Designing an antibody Fv against a DeoR-type helix-turn-helix protein

The target was an HTH deoR-type domain-containing protein from Eubacteriales, possibly just one domain of it. Its site combined a helical surface, carrying both hydrophobic side chains and arginines, with neighbouring strands and loops.

Target sequence: MRPNERRRKILELMNLRRYDTMQHLAEEFGVSRMTIYRDFLTLAEEYPFIHTIGRSGGVSLPDGYYLSRKYLSPDQADAIRRNLNNVTAQDREIFQSILNDFAWSE

Starting Fv: VH: EVQLVQSGAEVKKPGSSVKVSCKASGYTFTYHAISWVRQAPGQGLEWMGEIDPERDTAYYAQKFQGRVTITADESTSTAYMELSSLRSEDTAVYYCARFGPLGDPMDYWGQGTLVTVSS VL: NFMLTQPHSVSESPGKTVTISCTRSSGSIDELLLQWYQQRPGSAPTTVIYRGNKRPSGVPDRFSGSIDSSSNSASLTISGLKTEDEADYYCQSYDMDFDDLVFGGGTKLTVL

Backbone model:
């Protein structure tokens, strides 16, 4: 998975979950805890992540803070991908732009 | 301006408890963890634990597990550290410190609270 | 937990350069997890270096930090020493295995 794709997925997961540990995210994405930490350092330049340390410490988004931009669910993105060849050539480029802007990259 | 103002010095007897307060101002209290660090006279810095005030969840260094209780009161923007079963070696200056944004160190420190444990 | 080992004391003359070392006992040192604090007598610590080599606003550029992965150590370098630099200096890192903070033992800097 490309780092920018992983970071966008982390951001969406955190918006949904509100809190997670770096260990849990590392296991989920199949990368080291240090890779997840570096991802959060990048994200923290733009988003107000809170980091706690300690035995069960992790990262959270502040209560009431939510992303203004919504992304397609995996099922929604996959449905669009499966049907790209079933739309007009004119519309195909528009649907591809929707995937580019609002779906997780493969 | 970010400020952390701690309660005043205390003199305690062995076996008693002490509770130190740390009042925060100048920022959104739940956006930053508060850490507690102590320093015995002539000694180095020792991390005791911290609190996540949003989750109201405290985390403790292994050495202090069972003797320290860290709490926060969001309504007063105040963190507390209580250390029980005091011994003479617990004589130290106790600091609260705010963590900065993710990846940054403790960026603001309280003035310190001297706790003296003597018979 | 790993240990962070610092020299107990260092001294140097005004205008000269001093380097304070911080060696991690086990596991690899990582600059993103490494901080330096300055503590003047009777005062709370203040950050002079974070993430291995970055300076907070207001810290003079004569303070610098570096990592040497071959010796598993960090260094705080203070050039153009001033008498006000006389203080205790602590390195600190996050221990990801125990999820806690480790401080070095501290180094007393004397400016003669």
């Amino acid at each position: 998975m490309r780092p920018n794709e992983r970071r966008r997925k982390i951001l969406e997961l955190m918006n949904l979950r509100r809190y997670d540990t770096m260990q849990h995210l590392a296991e989920e994405f199949g990368v080291s805890r240090m890779t997840i930490y570096r991802d959060f350092l990048t994200l923290a330049e733009e988003y107000p992540f809170i980091h706690t340390i300690g035995r069960s410490g992790g990262v959270s988004l502040p209560d009431g803070y939510y992303l203004s931009r919504k992304y397609l669910s995996p099922d929604q993105a996959d449905a669009i991908r499966r049907n790209l060849n079933n739309v007009t050539a004119q519309d195909r480029e528009i649907f591809q732009s929707i995937l580019n802007d609002f779906a997780w990259s493969e | 301006e970010v400020q952390l103002v701690q309660s005043g010095a205390e003199v305690k007897k062995p076996g008693s408890s002490v509770k130190v307060s740390c009042k925060a101002s100048g920022y959104t209290f739940t956006y930053h963890a508060i850490s507690w660090v102590r320093q015995a006279p002539g000694q180095g810095l020792e991390w005791m634990g911290e609190i996540d005030p949003e989750r109201d969840t405290a985390y403790y260094a292994q050495k202090f597990q069972g003797r320290v209780t860290i709490t926060a009161d969001e309504s007063t923007s105040t963190a507390y550290m209580e250390l029980s079963s005091l011994r003479s070696e617990d004589t130290a200056v106790y600091y609260c410190a705010r963590f900065g944004p993710l990846g940054d160190p403790m960026d603001y420190w309280g003035q310190g609270t001297l706790v003296t444990v003597s018979s | 937990n790993f240990m962070l080992t610092q020299p107990h004391s260092v001294s140097e003359s005004p205008g000269k350069t001093v380097t304070i070392s911080c060696t991690r006992s086990s596991g690899s040192i990582d600059e993103l997890l490494l901080q330096w604090y300055q503590q003047r007598p009777g005062s709370a610590p203040t950050t002079v270096i974070y993430r291995g080599n970055k300076r907070p606003s207001g810290v003079p550029d004569r303070f610098s930090g570096s990592i040497d992965s071959s010796s598993n150590s960090a260094s705080l370098t203070i050039s153009g020493l001033k008498t006000e630099d006389e203080a205790d200096y602590y390195c600190q890192s996050y221990d990801m295995d125990f999820d806690d903070l480790v401080f070095g033992g501290g180094t007393k800097l004397t400016v003669l």

All structures and binding outcomes here were computational estimates, and none was measured. Binder residues carry the label VH or VL, unlabelled residues belong to the target, and numbering is sequential along each chain. Each mutant was built on the running best and compared with it.

VL L32S rendered the binder no more or less sticky in the prediction. The leucine, in CDR-L1, had rested against M34, R38 and L41, whereas serine only grazed them and Y37, and VH Y59 lost touch with S56. That packing was apparently dispensable, but the starting design remained the running best.

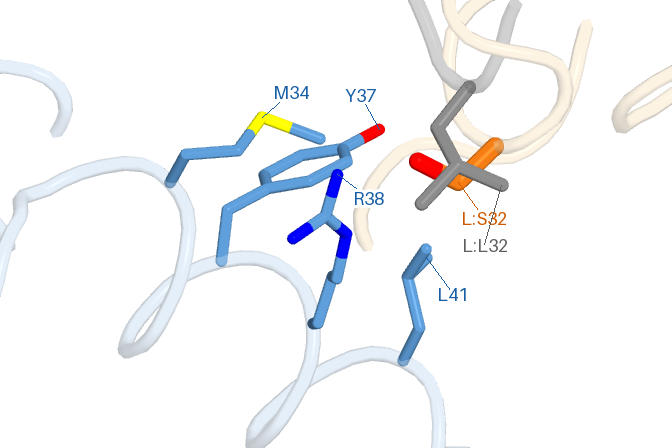
VL L32S beside M34, Y37, R38 and L41, with the old side chain gray, the new one orange and target residues blue. In every panel, a dashed line is a polar contact in that particular model; some don't hold up in repeat predictions, and the text doesn't count them.

With VL D30Y, the complex was predicted to hold about as before. This CDR-L1 position kept its contact with M34 but gave up a salt bridge to R38. Either the bridge was worth little or the tyrosine made up for it. The edit was not kept.

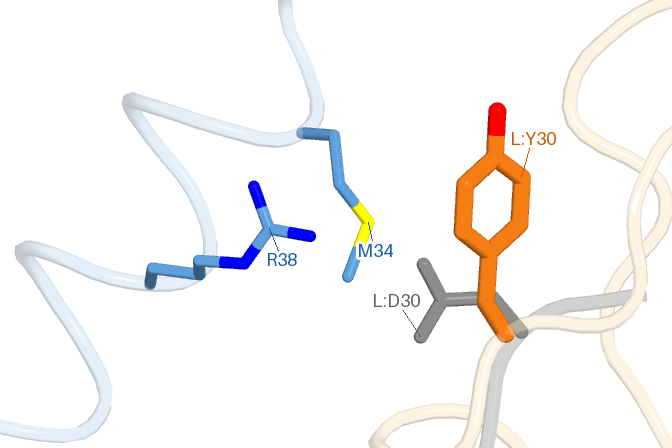
VL D30Y beside target M34 and R38.

For VH Y31S+E54D, the computed binding call was essentially unchanged. In CDR-H1, the tyrosine's contact with P62 gave way to a serine brushing I50. In CDR-H2, the shorter aspartate lost the glutamate's packing against P62 and D63 and its hydrogen bond to the D63 backbone, yet stayed near that residue's negative charge. VH Y59 gained contact with I53. This patch seemed to contribute little, and neither edit went forward.

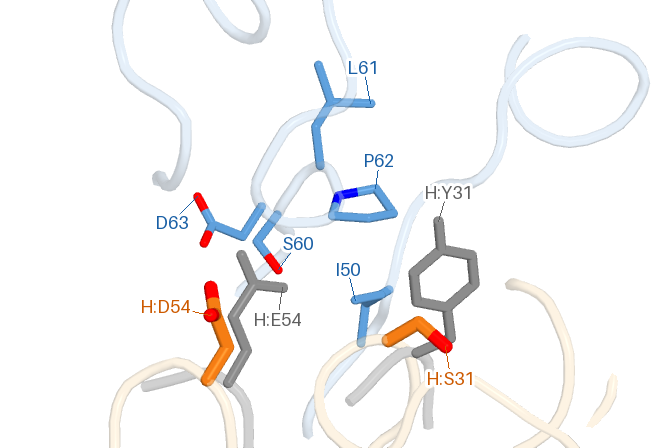
VH Y31S+E54D near target I50, P62 and D63.

VH Y59W + VL D100E, when placed in the running best, shifted predicted binding favorably. In CDR-H2, tyrosine had lain against S56 and G57, while tryptophan covered I53, G54 and R55. A broad ring plausibly suited a loop where glycine leaves the backbone exposed. The CDR-L3 position made no steady target contact with either acid, although this mutant alone could not divide the credit. Both edits were carried forward.

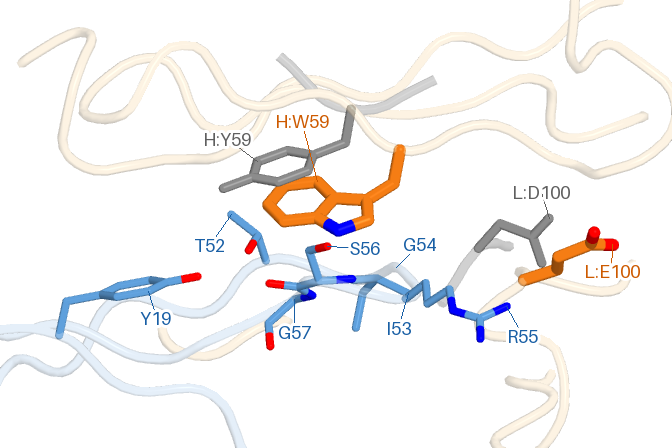
VH Y59W + VL D100E with the target stretch from T52 to G57.

The takeaway for VL D30S+Y94P was that predicted binding deteriorated. The aspartate had paired with R38, and the CDR-L3 tyrosine had leaned on I53. The mutant could not be placed reliably on the target, so its contacts were unknown. Proline may have distorted the loop, but neither edit could be blamed alone.

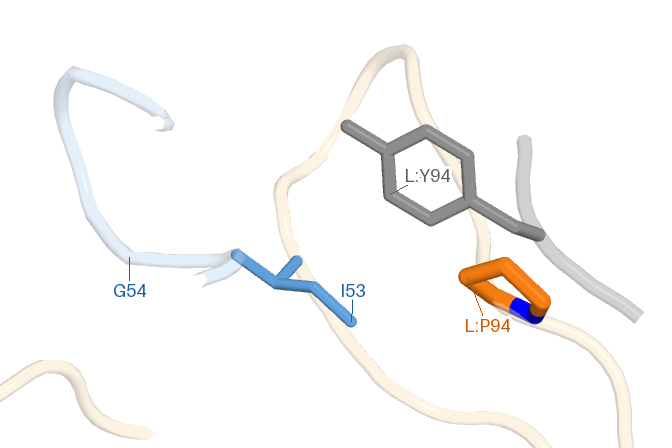
VL Y94P near target I53 and G54.

The VL M96S mutant's modelled grip was looser than before. Methionine, in CDR-L3, had packed against R33 and M34 and hydrogen-bonded to R33 through its own backbone. Serine scarcely reached R33, and VH L102 also lost contact with L41. A long nonpolar side chain probably helped seat the loop on this helix.

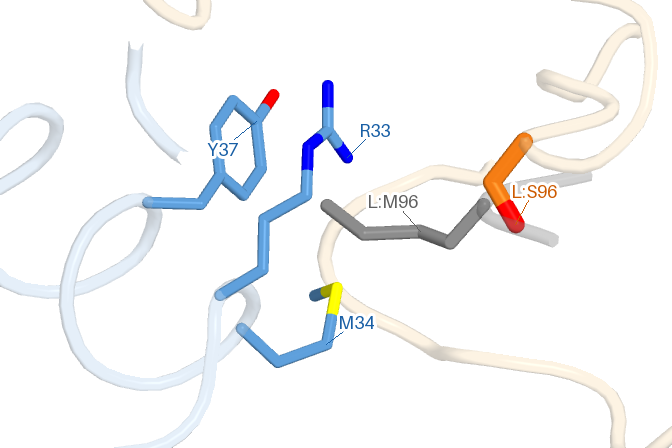
VL M96S beside target R33, M34 and Y37.

VH F99K was predicted to render the binder far stickier. Its own contacts did not explain this, since phenylalanine and lysine alike only skimmed I53 from CDR-H3. Elsewhere, VH W47 gained packing against I53, VH E50 against T52 and VH L102 against F49, so lysine may have helped its neighbours settle onto the target. This mutant became the running best.

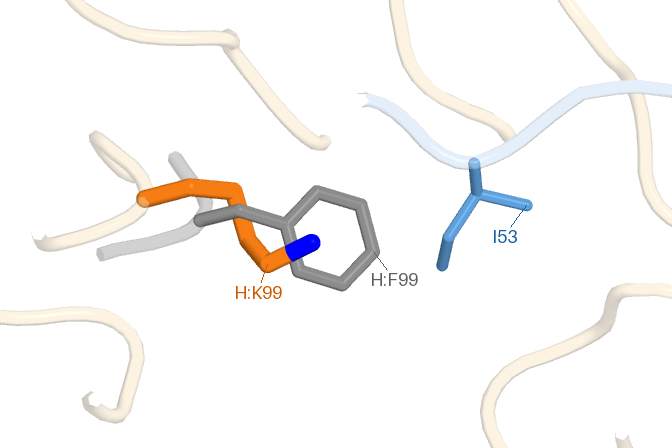
VH F99K near target I53.

Owing to VL L33F, the modelled complex weakened sharply. Both side chains met M34 and Y37 from CDR-L1, but the mutant lost the contacts of VH W47 with I53 and VH E50 with T52, plus a backbone hydrogen bond between VH L102 and F49. The bulkier ring may have wedged the target away from VH.

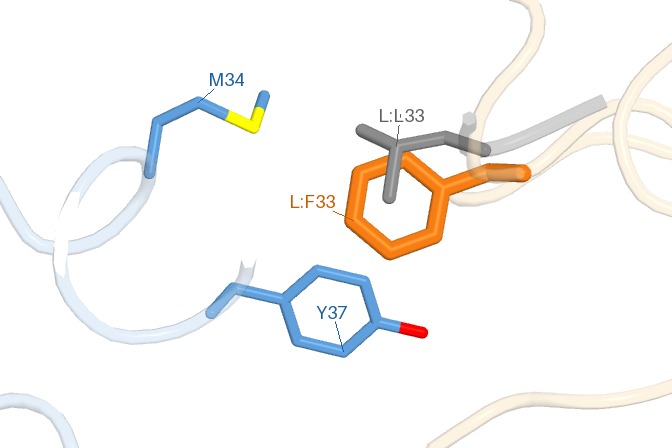
VL L33F beside target M34 and Y37.

For VH W59Y, the computed call was much weaker binding. Tyrosine touched T52, I53 and G54 but lacked the tryptophan's contact with R55, while VH A33 came away from T52 and VL Y94 from H51. Because VL E100 stayed in place, this reversal showed that the tryptophan itself mattered in the running best.

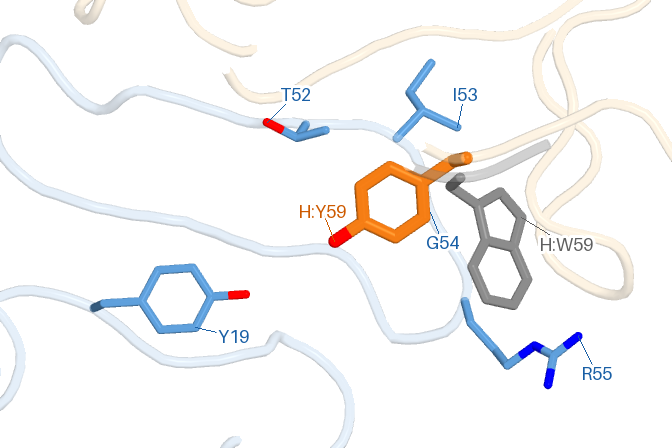
VH W59Y beside target T52, I53, G54 and R55.

Placing VH W59Q in the running best shifted predicted binding unfavorably. Glutamine still reached I53 and G54 but missed R55, and the contacts of VH W47 with I53 and VL Y94 with H51 disappeared. It cost less than tyrosine had, suggesting that tryptophan's particular fit counted for more than simply having a ring.

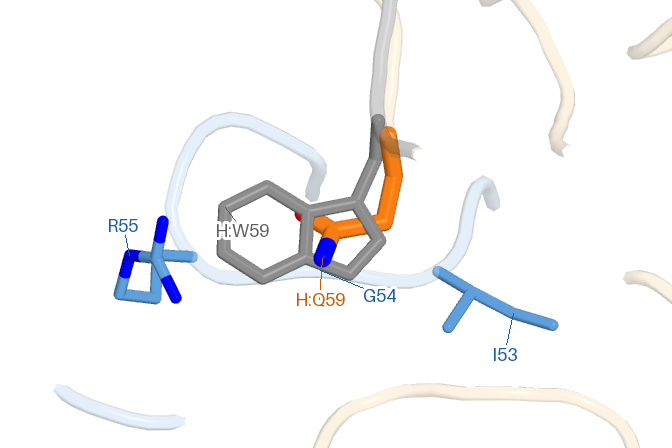
VH W59Q near target I53, G54 and R55, with the old binder laid onto the new pose.

The takeaway for VH A33Q was a steep decline in predicted binding. This CDR-H1 alanine had sat against T52. Glutamine kept that contact and added a hydrogen bond to the H51 backbone, yet VH E50 lost its packing with T52, as did VL Y94 with H51. The new bond apparently could not repay the cost of crowding a tight space.

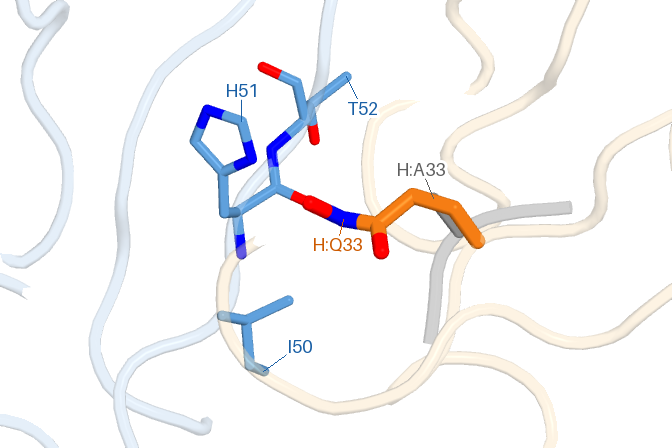
VH A33Q beside target I50, H51 and T52.

The VL Y94F mutant's computed grip was far looser. Tyrosine had touched both H51 and I53, whereas phenylalanine kept only I53, and VH E50 slipped off T52. The two side chains differ only by a hydroxyl, which may have helped position the ring, though no hydrogen bond from it to the target was seen.

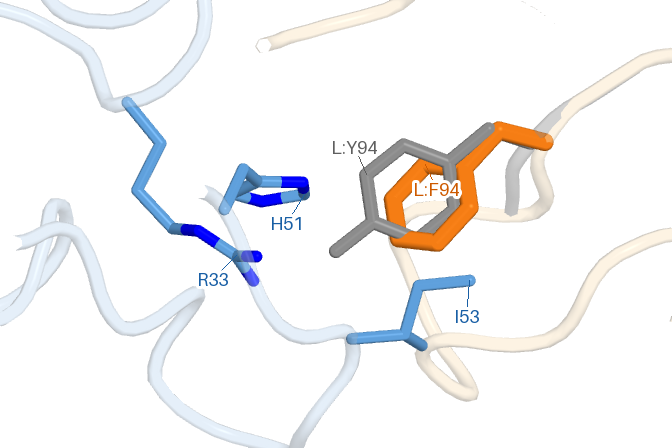
VL Y94F near target R33, H51 and I53.

VH Y31R+W59Y rendered the binder far less sticky in the prediction. Arginine preserved the CDR-H1 contact with P62, while the CDR-H2 tyrosine again traded R55 for T52, and VH L102 lost its backbone bond to F49. VH W59Y had been very costly alone, so the arginine's effect could not be read.

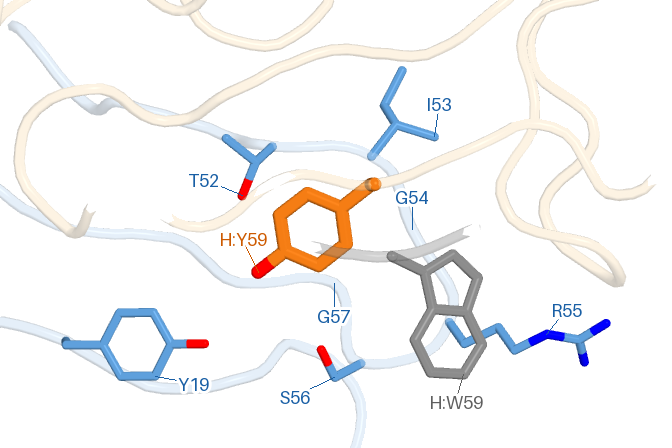
VH W59Y with target Y19 and the stretch from T52 to G57.

Owing to VL D99Q, the complex was predicted to weaken greatly. The CDR-L3 aspartate had formed a salt bridge with R33, and neutral glutamine retained only the contact with G54. A new hydrogen bond from VH R55 to S60 did not compensate, making the lost charge pairing the likely cause.

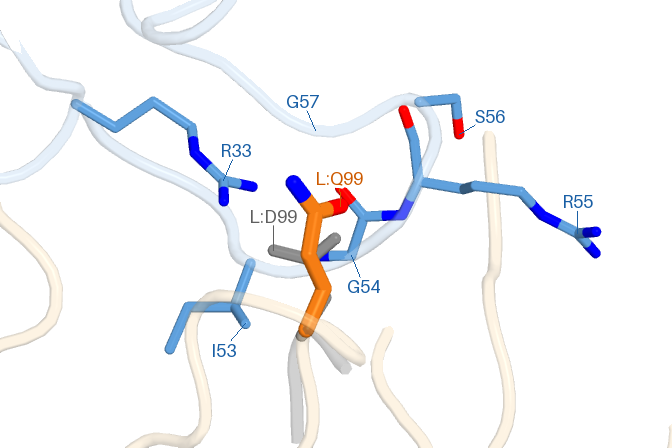
VL D99Q near target R33 and the loop from I53 to G57.

For VH L102F, the computed call was improved binding. The CDR-H3 leucine had nestled among F40, L41, A44, F49, H51 and V59. Phenylalanine gave up A44, kept the others along with the backbone bond to F49, and reached M22 and Y37. VL Y94 also gained contact with Y37. The ring seemed to fill this largely hydrophobic, aromatic pocket more fully, and the edit was kept.

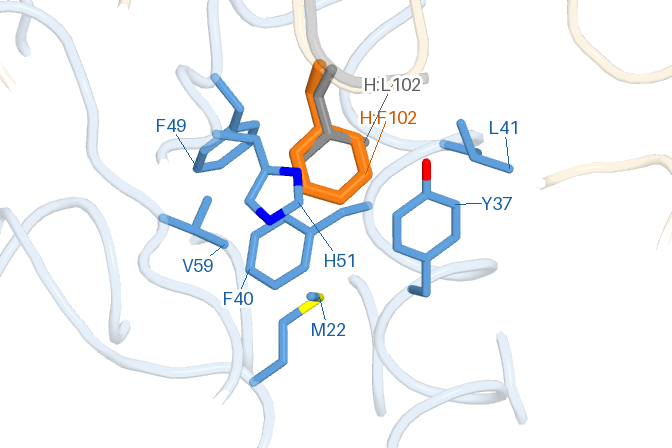
VH L102F among target M22, Y37, F40, L41, F49, H51 and V59.

VH F102I + VL D97N, when placed in the running best, shifted predicted binding unfavorably. Isoleucine touched only Y37, F40 and H51 and lost the backbone bond to F49, while the CDR-L3 position had no lasting target contact before or after. An underfilled pocket was the likelier explanation, though the edits were not tested separately. Both were dropped.

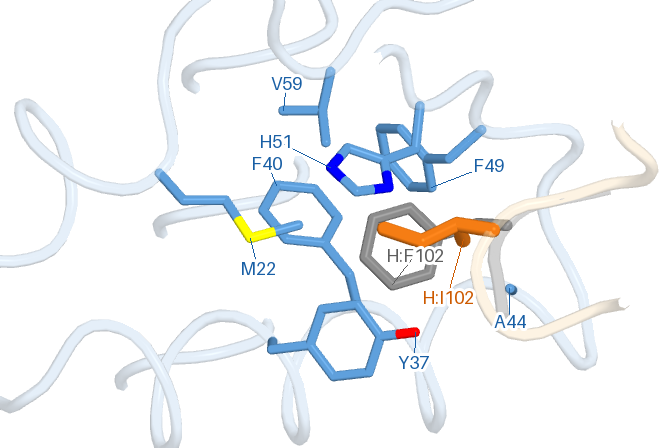
VH F102I among target M22, Y37, F40, F49, H51 and V59.

The best design overall therefore carried VH Y59W+F99K+L102F and VL D100E. It was predicted to bind far better than the start, with a confidently modelled interface.

Final Fv: VH: EVQLVQSGAEVKKPGSSVKVSCKASGYTFTYHAISWVRQAPGQGLEWMGEIDPERDTAWYAQKFQGRVTITADESTSTAYMELSSLRSEDTAVYYCARKGPFGDPMDYWGQGTLVTVSS VL: NFMLTQPHSVSESPGKTVTISCTRSSGSIDELLLQWYQQRPGSAPTTVIYRGNKRPSGVPDRFSGSIDSSSNSASLTISGLKTEDEADYYCQSYDMDFDELVFGGGTKLTVL

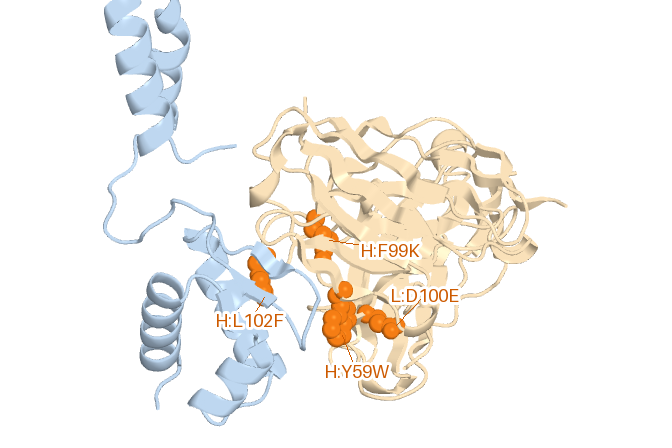
The whole final complex, with the target pale blue, the binder pale orange and side chains that differ from the start as orange spheres.

The predictions favored two aromatic anchors for this target: phenylalanine at VH 102, in the pocket between helix and strands, and tryptophan at VH 59, across the loop from I53 to R55. They strongly preferred lysine to phenylalanine at VH 99, probably for an indirect reason. In CDR-L3 they favored tyrosine at VL 94, methionine at VL 96 and an acid at VL 99, although in the final model that aspartate bonded to the S56 backbone instead of pairing with R33.

Edits at VL 30, VL 32, VH 31 and VH 54 were tolerated in the starting design but brought no gain. The changes to avoid, by these predictions, were shrinking the anchors, stripping those CDR-L3 side chains of their hydroxyl, length or charge, and adding bulk at VH 33 or VL 33, where larger residues kept their own contacts while others around the interface were lost.